The target is a thioesterase superfamily protein from Sphaerobacter, possibly a single domain of it, and the starting design is a 94-residue minibinder. All structures and binding effects described here are computed, and none is measured.

Target sequence: MAEDLEQFRFWHPIRVRYRDVDRQDIVYFGVYLEYFSQGIYEYFAALGIPLSETEPSGEFDTVFRRVEIDYLGSARLDDTVRIGVRCVRIGNSSLEFATVAVRERDGAVLAQGRLVLVNHVRHAGRSKPIPEPIRRAVADFDAVAV

Starting design: HEAPIEVERLDGGKELRFSLTLPDISISMHRDPNGRVSSSVESRSDSDDLMFAAARFFSWVFQFLRNRPQRIEERDEAFIVRRFLRALRRLLRR

Structure prediction before any mutation:
């Protein structure tokens, strides 16, 4: 079932680069995960949560626990792909995102994802709670019940 | 039971289901009879390296299948399995 694009408040544009495509100028399958990961990074940045600082400090250091992606179409070199990101569920130590990749020039949905991030304790094999300021920022932005 | 990889051909080879289950990562891919592809990866790793490696392997599988008939023959399945095992060996040697 396709995601309702009107539910996405946050969007980030990515221009398809030369290294993103194969010899037929078609975006590699695994590149969509990289786009979604970049979109999530920018989502947090827009909320004032700089992962470049919170990850090294250990305050908010996430890894992907689960990634599900539907591949619906392809982008080409120099296309602009808009990455929509919204949080759909907040757990104790996890955040679940819905993502979508839309080709800007014609609005085609190229891929959609569901990604679960977990705040973890590096090298300890365990998770820890989402910091309360981060939980509130995400919950308020995407109107998610906690 | 002993095989970490499962491959299932359905609808005369028009549909493919692929899964790999290892202690730290579970991977599945589905190509339906219309050629739509979906993937699912679950990782228990402390870093995203395995998750992105799995995604890059699926890039190879998808690209491999793009220029082939919609049917997946048994020889093509075996080739996919061997390629994945080789890629994983390189990854796990880190």
């Amino acid at each position: 079932m396709a995601e309702d694009l009107e539910q996405f408040r946050f969007w980030h544009p990515i221009r398809v680069r030369y290294r993103d495509v194969d010899r037929q100028d078609i975006v590699y399958f695994g590149v969509y995960l990289e786009y979604f990961s970049q979109g999530i990074y920018e989502y947090f940045a827009a909320l004032g949560i700089p992962l470049s600082e919170t990850e090294p400090s250990g305050e908010f250091d996430t890894v992907f626990r689960r990634v599900e992606i539907d591949y619906l179409g392809s982008a080409r070199l120099d296309d602009t792909v808009r990455i929509g990101v919204r949080c759909v569920r907040i757990g104790n130590s996890s955040l679940e995102f819905a993502t979508v990749a839309v080709r800007e020039r014609d609005g085609a949905v190229l891929a959609q994802g569901r990604l679960v991030l977990v705040n973890h304790v590096r090298h300890a094999g365990r998770s820890k709670p989402i910091p309360e300021p981060i939980r509130r920022a995400v919950a308020d932005f995407d109107a998610v019940a906690v | 039971h002993e095989a970490p990889i499962e491959v299932e051909r359905l609808d005369g080879g028009k549909e493919l289901r692929f899964s790999l289950t290892l202690p730290d990562i579970s991977i599945s891919m589905h190509r339906d009879p219309n050629g739509r592809v979906s993937s699912s990866v679950e990782s228990r790793s402390d870093s995203d390296d395995l998750m992105f490696a799995a995604a890059r392997f699926f890039s190879w599988v998808f690209q491999f299948l793009r220029n082939r008939p919609q049917r997946i023959e048994e020889r093509d399945e075996a080739f996919i399995v061997r390629r994945f095992l080789r890629a994983l060996r390189r990854l796990l040697r880190r």

The binder lays its fourth strand along a target strand, with V37, S39, V41 and S43 making backbone hydrogen bonds to target Y71, I69, V67 and R65. In the following loop, binder D46 bonds to target H120, and D48 to the backbone of target F64. The binder's first helix covers a largely hydrophobic patch including target F29, L33, F64 and V67, and its R66 forms a salt bridge with target D22.

Replacements are always in the binder. Each candidate is built from, and compared with, the incumbent, the best design so far.

## Candidate 1: F52Y + R56T

F52Y + R56T is predicted to be neutral. On the helix, tyrosine keeps phenylalanine's contacts with target L33, E34 and F64 and adds a hydrogen bond to target S37. Threonine gives up the salt bridge to target E34. These effects may cancel, or both may be small.

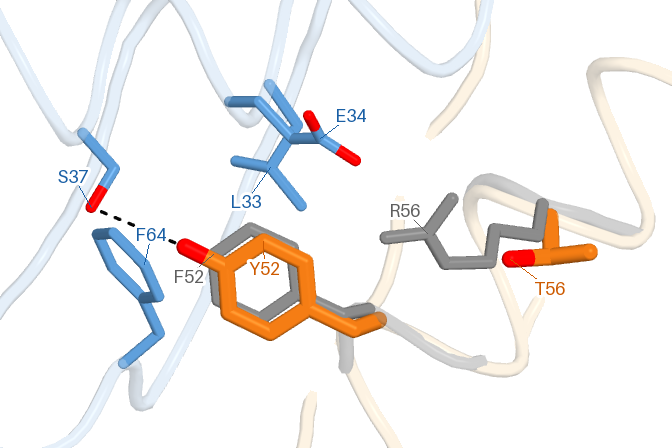
F52Y + R56T beside target L33, E34, S37 and F64, with old side chains in gray, new ones in orange and target residues in blue. Each close-up shows one of several predicted models, with close polar atoms joined by dashes; the text follows the consensus of the predictions, so the two can differ.

## Candidate 2: D48N + F52Y

With D48N + F52Y, the design ranks level with the incumbent. Asparagine preserves the loop's hydrogen bond to the target F64 backbone, suggesting that a negative charge is unnecessary there. Binder Y52 now contacts only target L33, while binder R36 gains a salt bridge to target D70.

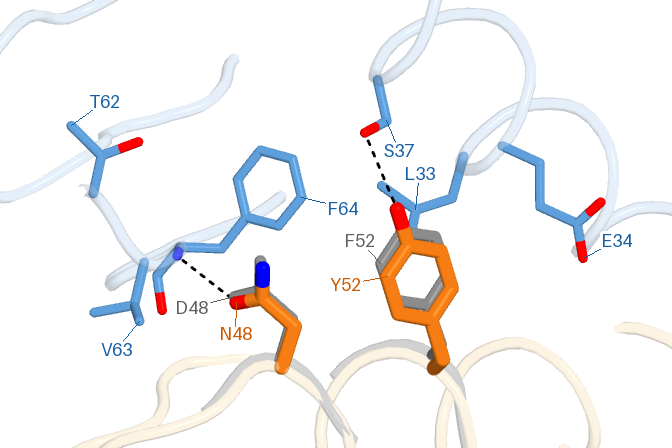
D48N + F52Y near target L33, E34, S37, T62, V63 and F64.

## Candidate 3: E42P + R66K

E42P + R66K is predicted to bind far worse. The complex cannot be modelled reliably, so the new contacts are unknown. Binder E42 only grazed the target, but proline lacks a backbone NH and could distort the pairing strand. Lysine may also fail to reproduce arginine's contacts with target D22, Q24 and I26.

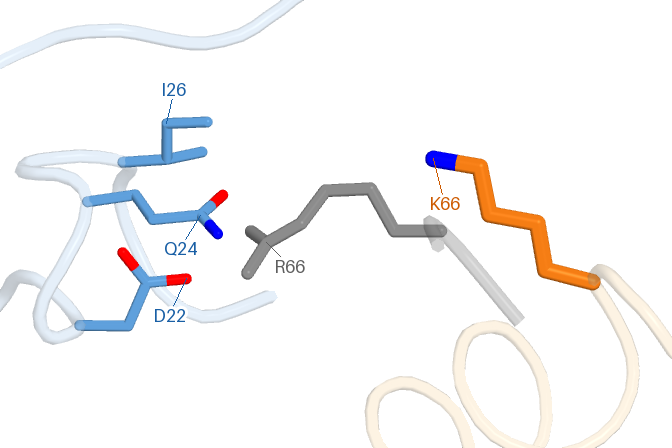
R66K laid onto the earlier design's pose, beside target D22, Q24 and I26.

## Candidate 4: S43N + R44Q

The predicted effect of S43N + R44Q is negligible. At the strand's end, asparagine retains the backbone pairing with target R65 and adds a bond to the target F64 backbone. Loop position 44 remains peripheral, and binder R66 loses touch with target Q24 and I26.

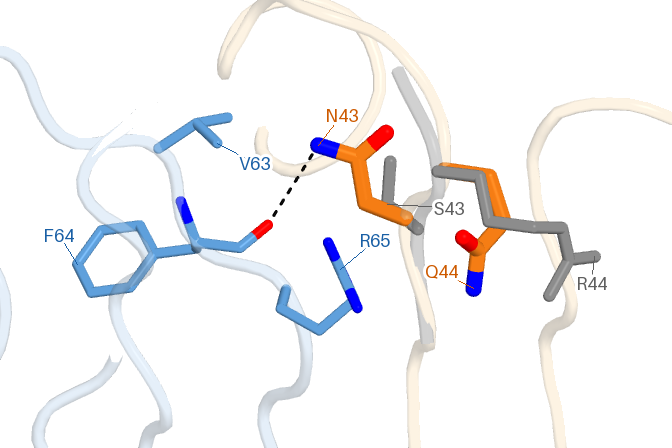
S43N + R44Q with target V63, F64 and R65.

## Candidate 5: V41D + S43W

V41D + S43W brings a large predicted loss. Both positions keep their backbone pairing, though binder D46 trades its bond with target H120 for one with target R122. Aspartate is a poor strand former and puts charge near hydrophobic target V67, while tryptophan may crowd the strand's end. Either could be responsible.

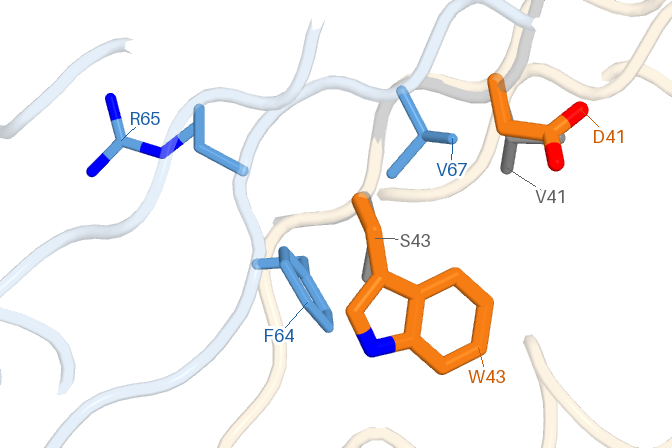
V41D + S43W alongside target F64, R65 and V67.

## Candidate 6: S47D + F62W

S47D + F62W scores about the same as the incumbent. Loop residue 47 only brushes target V63, before and after. On the helix, tryptophan loses the contact phenylalanine had with target F29, which suggests that this aromatic contact contributes little.

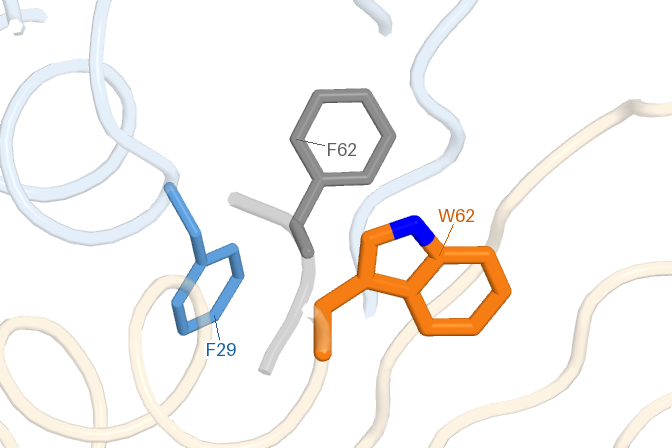
F62W near target F29.

## Candidate 7: S39W + D48E

S39W + D48E ranks worse. Tryptophan spreads across target F29, V67 and I69 but gives up serine's hydrogen bond to target Y71. The longer glutamate stays against target V63 without bonding to the target F64 backbone. The added hydrophobic contact apparently cannot make up for the lost polar ones.

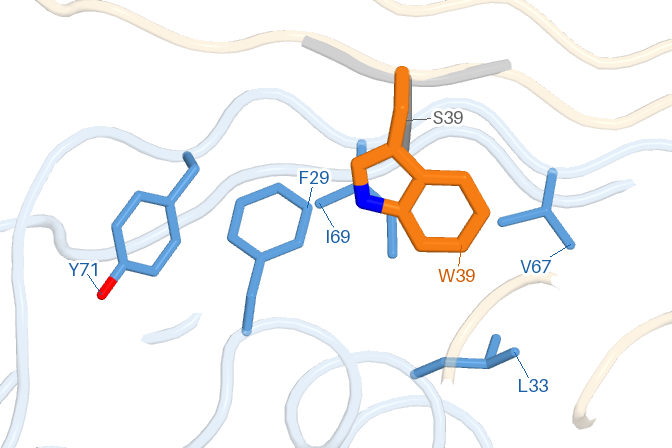
S39W among target F29, L33, V67, I69 and Y71.

## Candidate 8: E42D + Q63E

E42D + Q63E leaves predicted binding essentially unchanged. Aspartate on the strand forms a salt bridge with target R66, while helix residue 63 loses its faint contact with target D22 and Y28. The binder's own R66 also lets go of target Q24 and I26, possibly offsetting the new bridge.

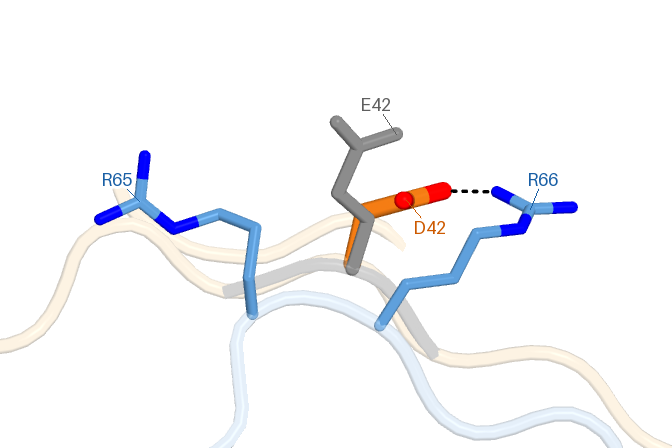
E42D opposite target R65 and R66.

## Candidate 9: D48P + F52R

D48P + F52R is predicted to be deleterious. Neither new residue keeps a stable hold on the target. Proline cannot make aspartate's side-chain bond to the target F64 backbone, and arginine abandons the ring's contacts with target L33, E34 and F64. Loop and helix both appear to loosen, so the loss cannot be assigned to either.

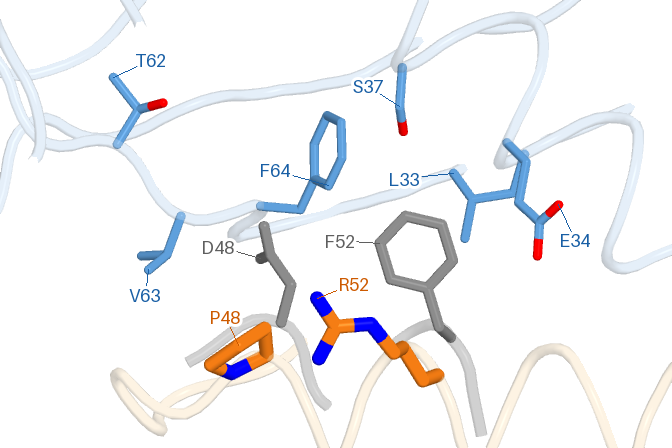
D48P + F52R with target L33, E34, S37, T62, V63 and F64.

## Candidate 10: S40N + M51W

S40N + M51W scores far below the incumbent. Strand residue 40 gains a hydrogen bond to target E68, and tryptophan adds target R65 to methionine's contacts with target F64, R66 and V67. Yet binder D46 loses target H120, and binder R66 loses target Q24 and I26. The bulky ring may be wedging the helix out of place.

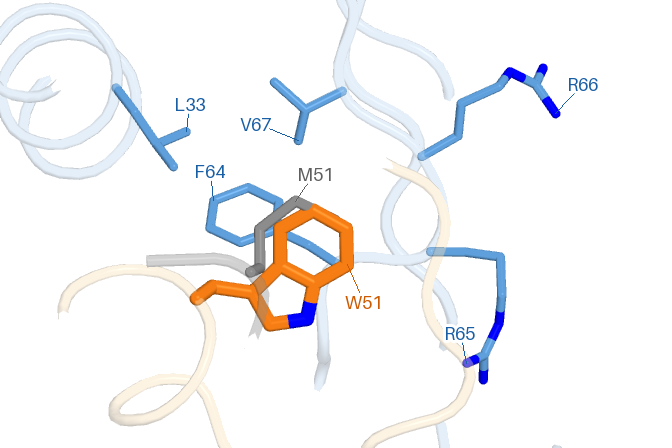
M51W against target L33, F64, R65, R66 and V67.

## Candidate 11: S39T + F62G

S39T + F62G is predicted to bind better and becomes the incumbent, so both replacements carry forward. Threonine, which suits strands, keeps the bonds to target I69 and Y71, and now rests against Y71 instead of target F29. Glycine removes most of position 62's contact with target F29, while binder M51 reaches target L33 and binder Q63 meets target Y28. The helix may be settling differently, but neither replacement is tested alone.

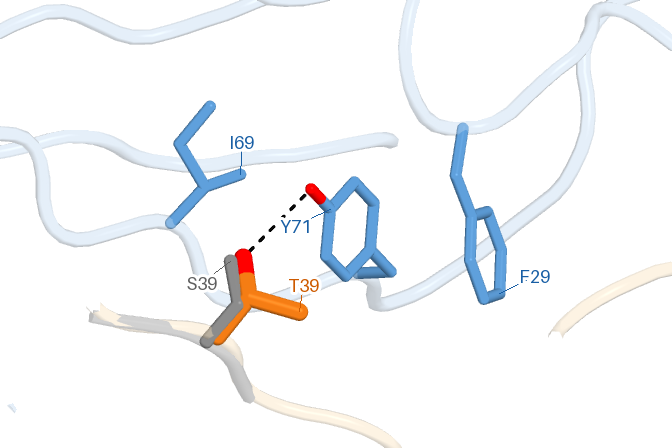
S39T with target F29, I69 and Y71.

## Candidate 12: T39I + V41Q

T39I + V41Q gives a predicted loss. Isoleucine contacts target F29 and Y71 but has no hydroxyl to bond to Y71, the same bond that tryptophan lost here. Glutamine keeps the backbone pairing with target V67, though its polar side chain may suit those surroundings less well than valine.

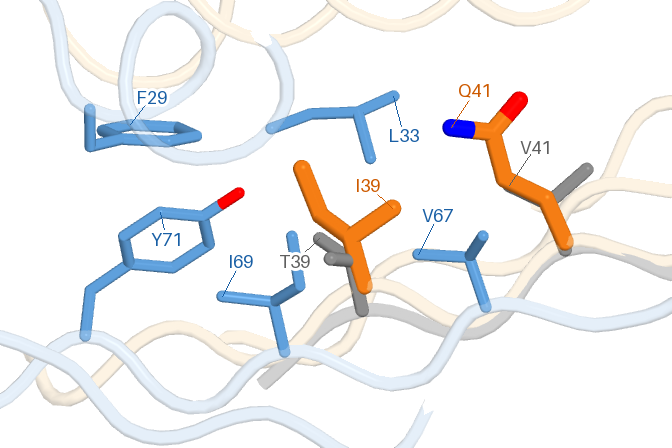
T39I + V41Q beside target F29, L33, V67, I69 and Y71.

## Candidate 13: M51L + S59N

M51L + S59N ranks better, and the pair is kept as the new incumbent. Leucine holds target L33, F64 and V67 while dropping methionine's contact with target R66. Asparagine, like serine, touches target Y28 and bonds to the target G30 backbone. No new contact explains the gain, although the less flexible leucine may fit the hydrophobic patch more neatly.

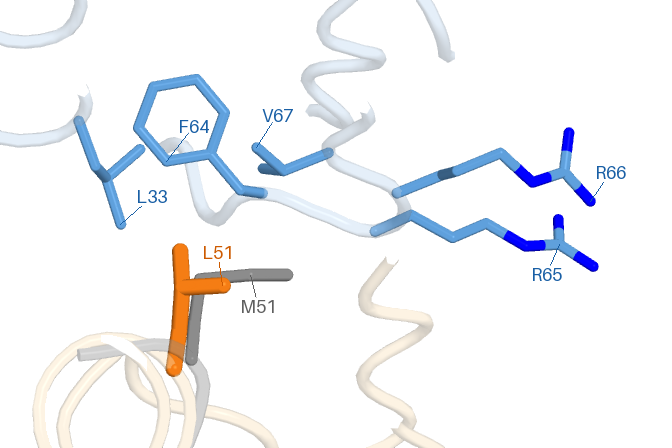
M51L among target L33, F64, R65, R66 and V67.

## Candidate 14: S43N + F58M

S43N + F58M is predicted to bind worse. Asparagine again bonds to the target F64 backbone, and helix residue 58 only skims target F29 in either form. Binder R66 loses its bond to target Q24. Because S43N appeared in a neutral pair earlier, suspicion falls on F58M, perhaps through the binder's internal packing, though the incumbent has since changed.

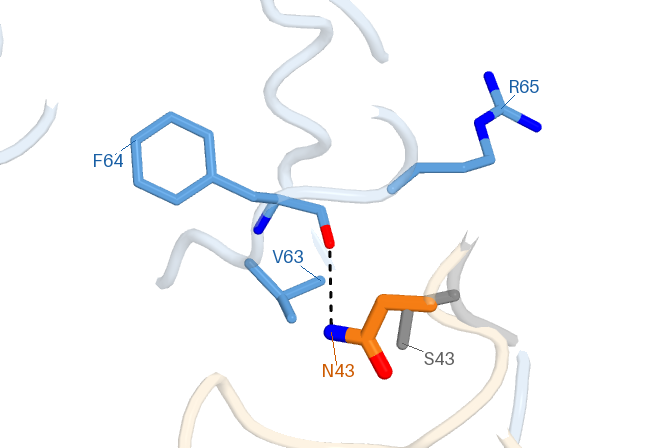
S43N near target V63, F64 and R65.

## Candidate 15: S40V + D46T

S40V + D46T scores below the incumbent. Valine makes fuller contact with target E68 than serine did, and threonine preserves the loop's backbone bond to target H120. The contacts do not account for this result.

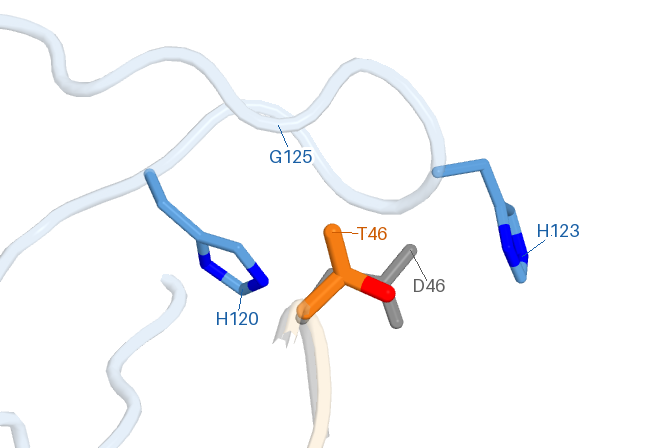
D46T with target H120, H123 and G125.

## Candidate 16: E42Y + N59M

A large predicted loss follows E42Y + N59M. Tyrosine, like glutamate, hardly engages target R65 and R66. Methionine lies against target Y28 and G30 but loses the hydrogen bond to the G30 backbone that both serine and asparagine made. Leaving that backbone without its partner is a plausible cause, though tyrosine may contribute.

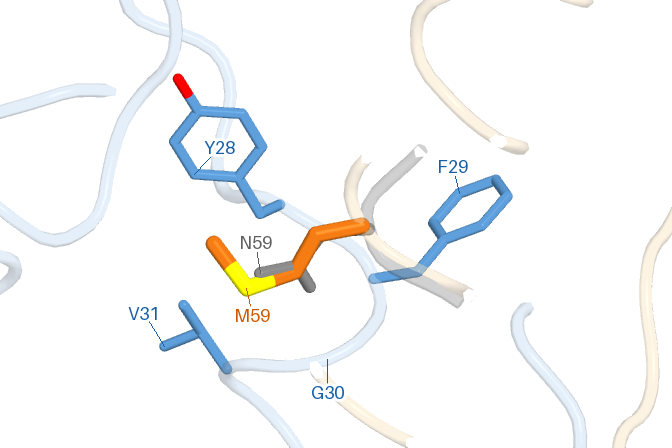
N59M beside target Y28, F29, G30 and V31.

## Candidate 17: V41I + F52M

V41I + F52M ranks about even with the incumbent. Isoleucine keeps the pairing with target V67 and, unlike aspartate or glutamine, retains valine's branched, hydrophobic character. Methionine touches target E34 but no longer L33, suggesting that position 52 can do without a ring.

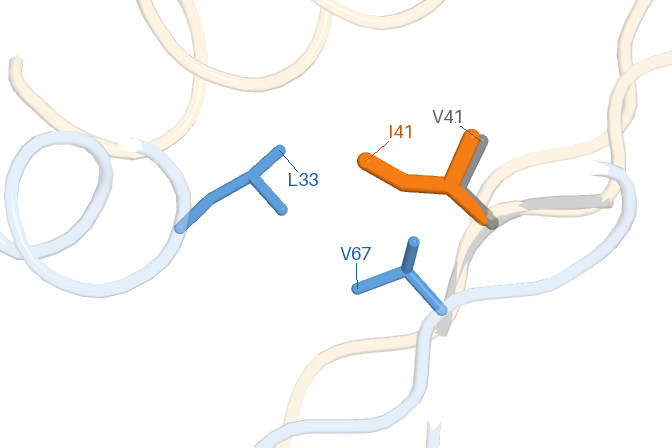
V41I near target L33 and V67.

## Candidate 18: R36N + A55P

R36N + A55P is predicted to be deleterious. Strand residue 36 loses only a marginal contact with target L72. Proline adds target L33 to alanine's contact with target G30, but binder F52 slips off target E34. A proline within the helix probably disturbs its shape.

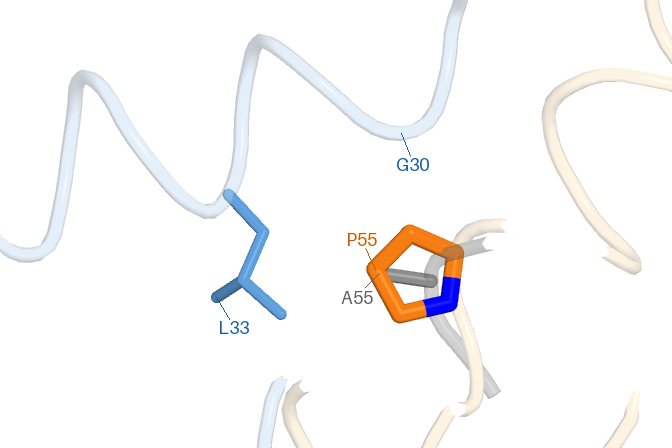
A55P against target G30 and L33.

## The final design

The best design is candidate 13, which carries S39T + M51L + S59N + F62G. It is predicted to bind better than the starting design, and its interface is modelled with confidence.

Final sequence: HEAPIEVERLDGGKELRFSLTLPDISISMHRDPNGRVSTSVESRSDSDDLLFAAARFFNWVGQFLRNRPQRIEERDEAFIVRRFLRALRRLLRR

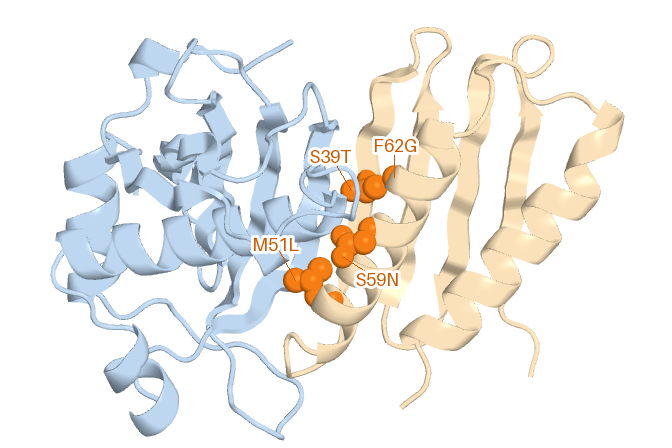
The whole final complex, with the target in pale blue, the binder in pale orange and side chains that differ from the start as orange spheres.

## What the target wants

The predictions favor a binder strand whose positions 37, 39, 41 and 43 pair with target Y71, I69, V67 and R65. Position 39 does best with a small hydroxyl side chain that bonds to target Y71, and position 41 with valine or isoleucine. In the loop, aspartate or asparagine at 48 can reach the target F64 backbone, and the favored design keeps D46 beside target H120.

On the helix, the predictions favor a medium-sized hydrophobic residue at 51, such as leucine, against target L33, F64 and V67. They also favor a short polar residue at 59 that bonds to the target G30 backbone. Position 52 accepts phenylalanine, tyrosine or methionine, and position 62 needs no ring. The best design keeps arginine at 66, facing target D22, Q24 and I26.

The predictions disfavor proline in the strand, loop or helix, charged or polar side chains at 41, tryptophan at 39, 43 or 51, and losing the hydrogen bonds at 39, 48 or 59. Since every replacement comes paired with another, these preferences are inferences. Across the candidates, preserving well-placed hydrogen bonds appears to matter more than adding contacts.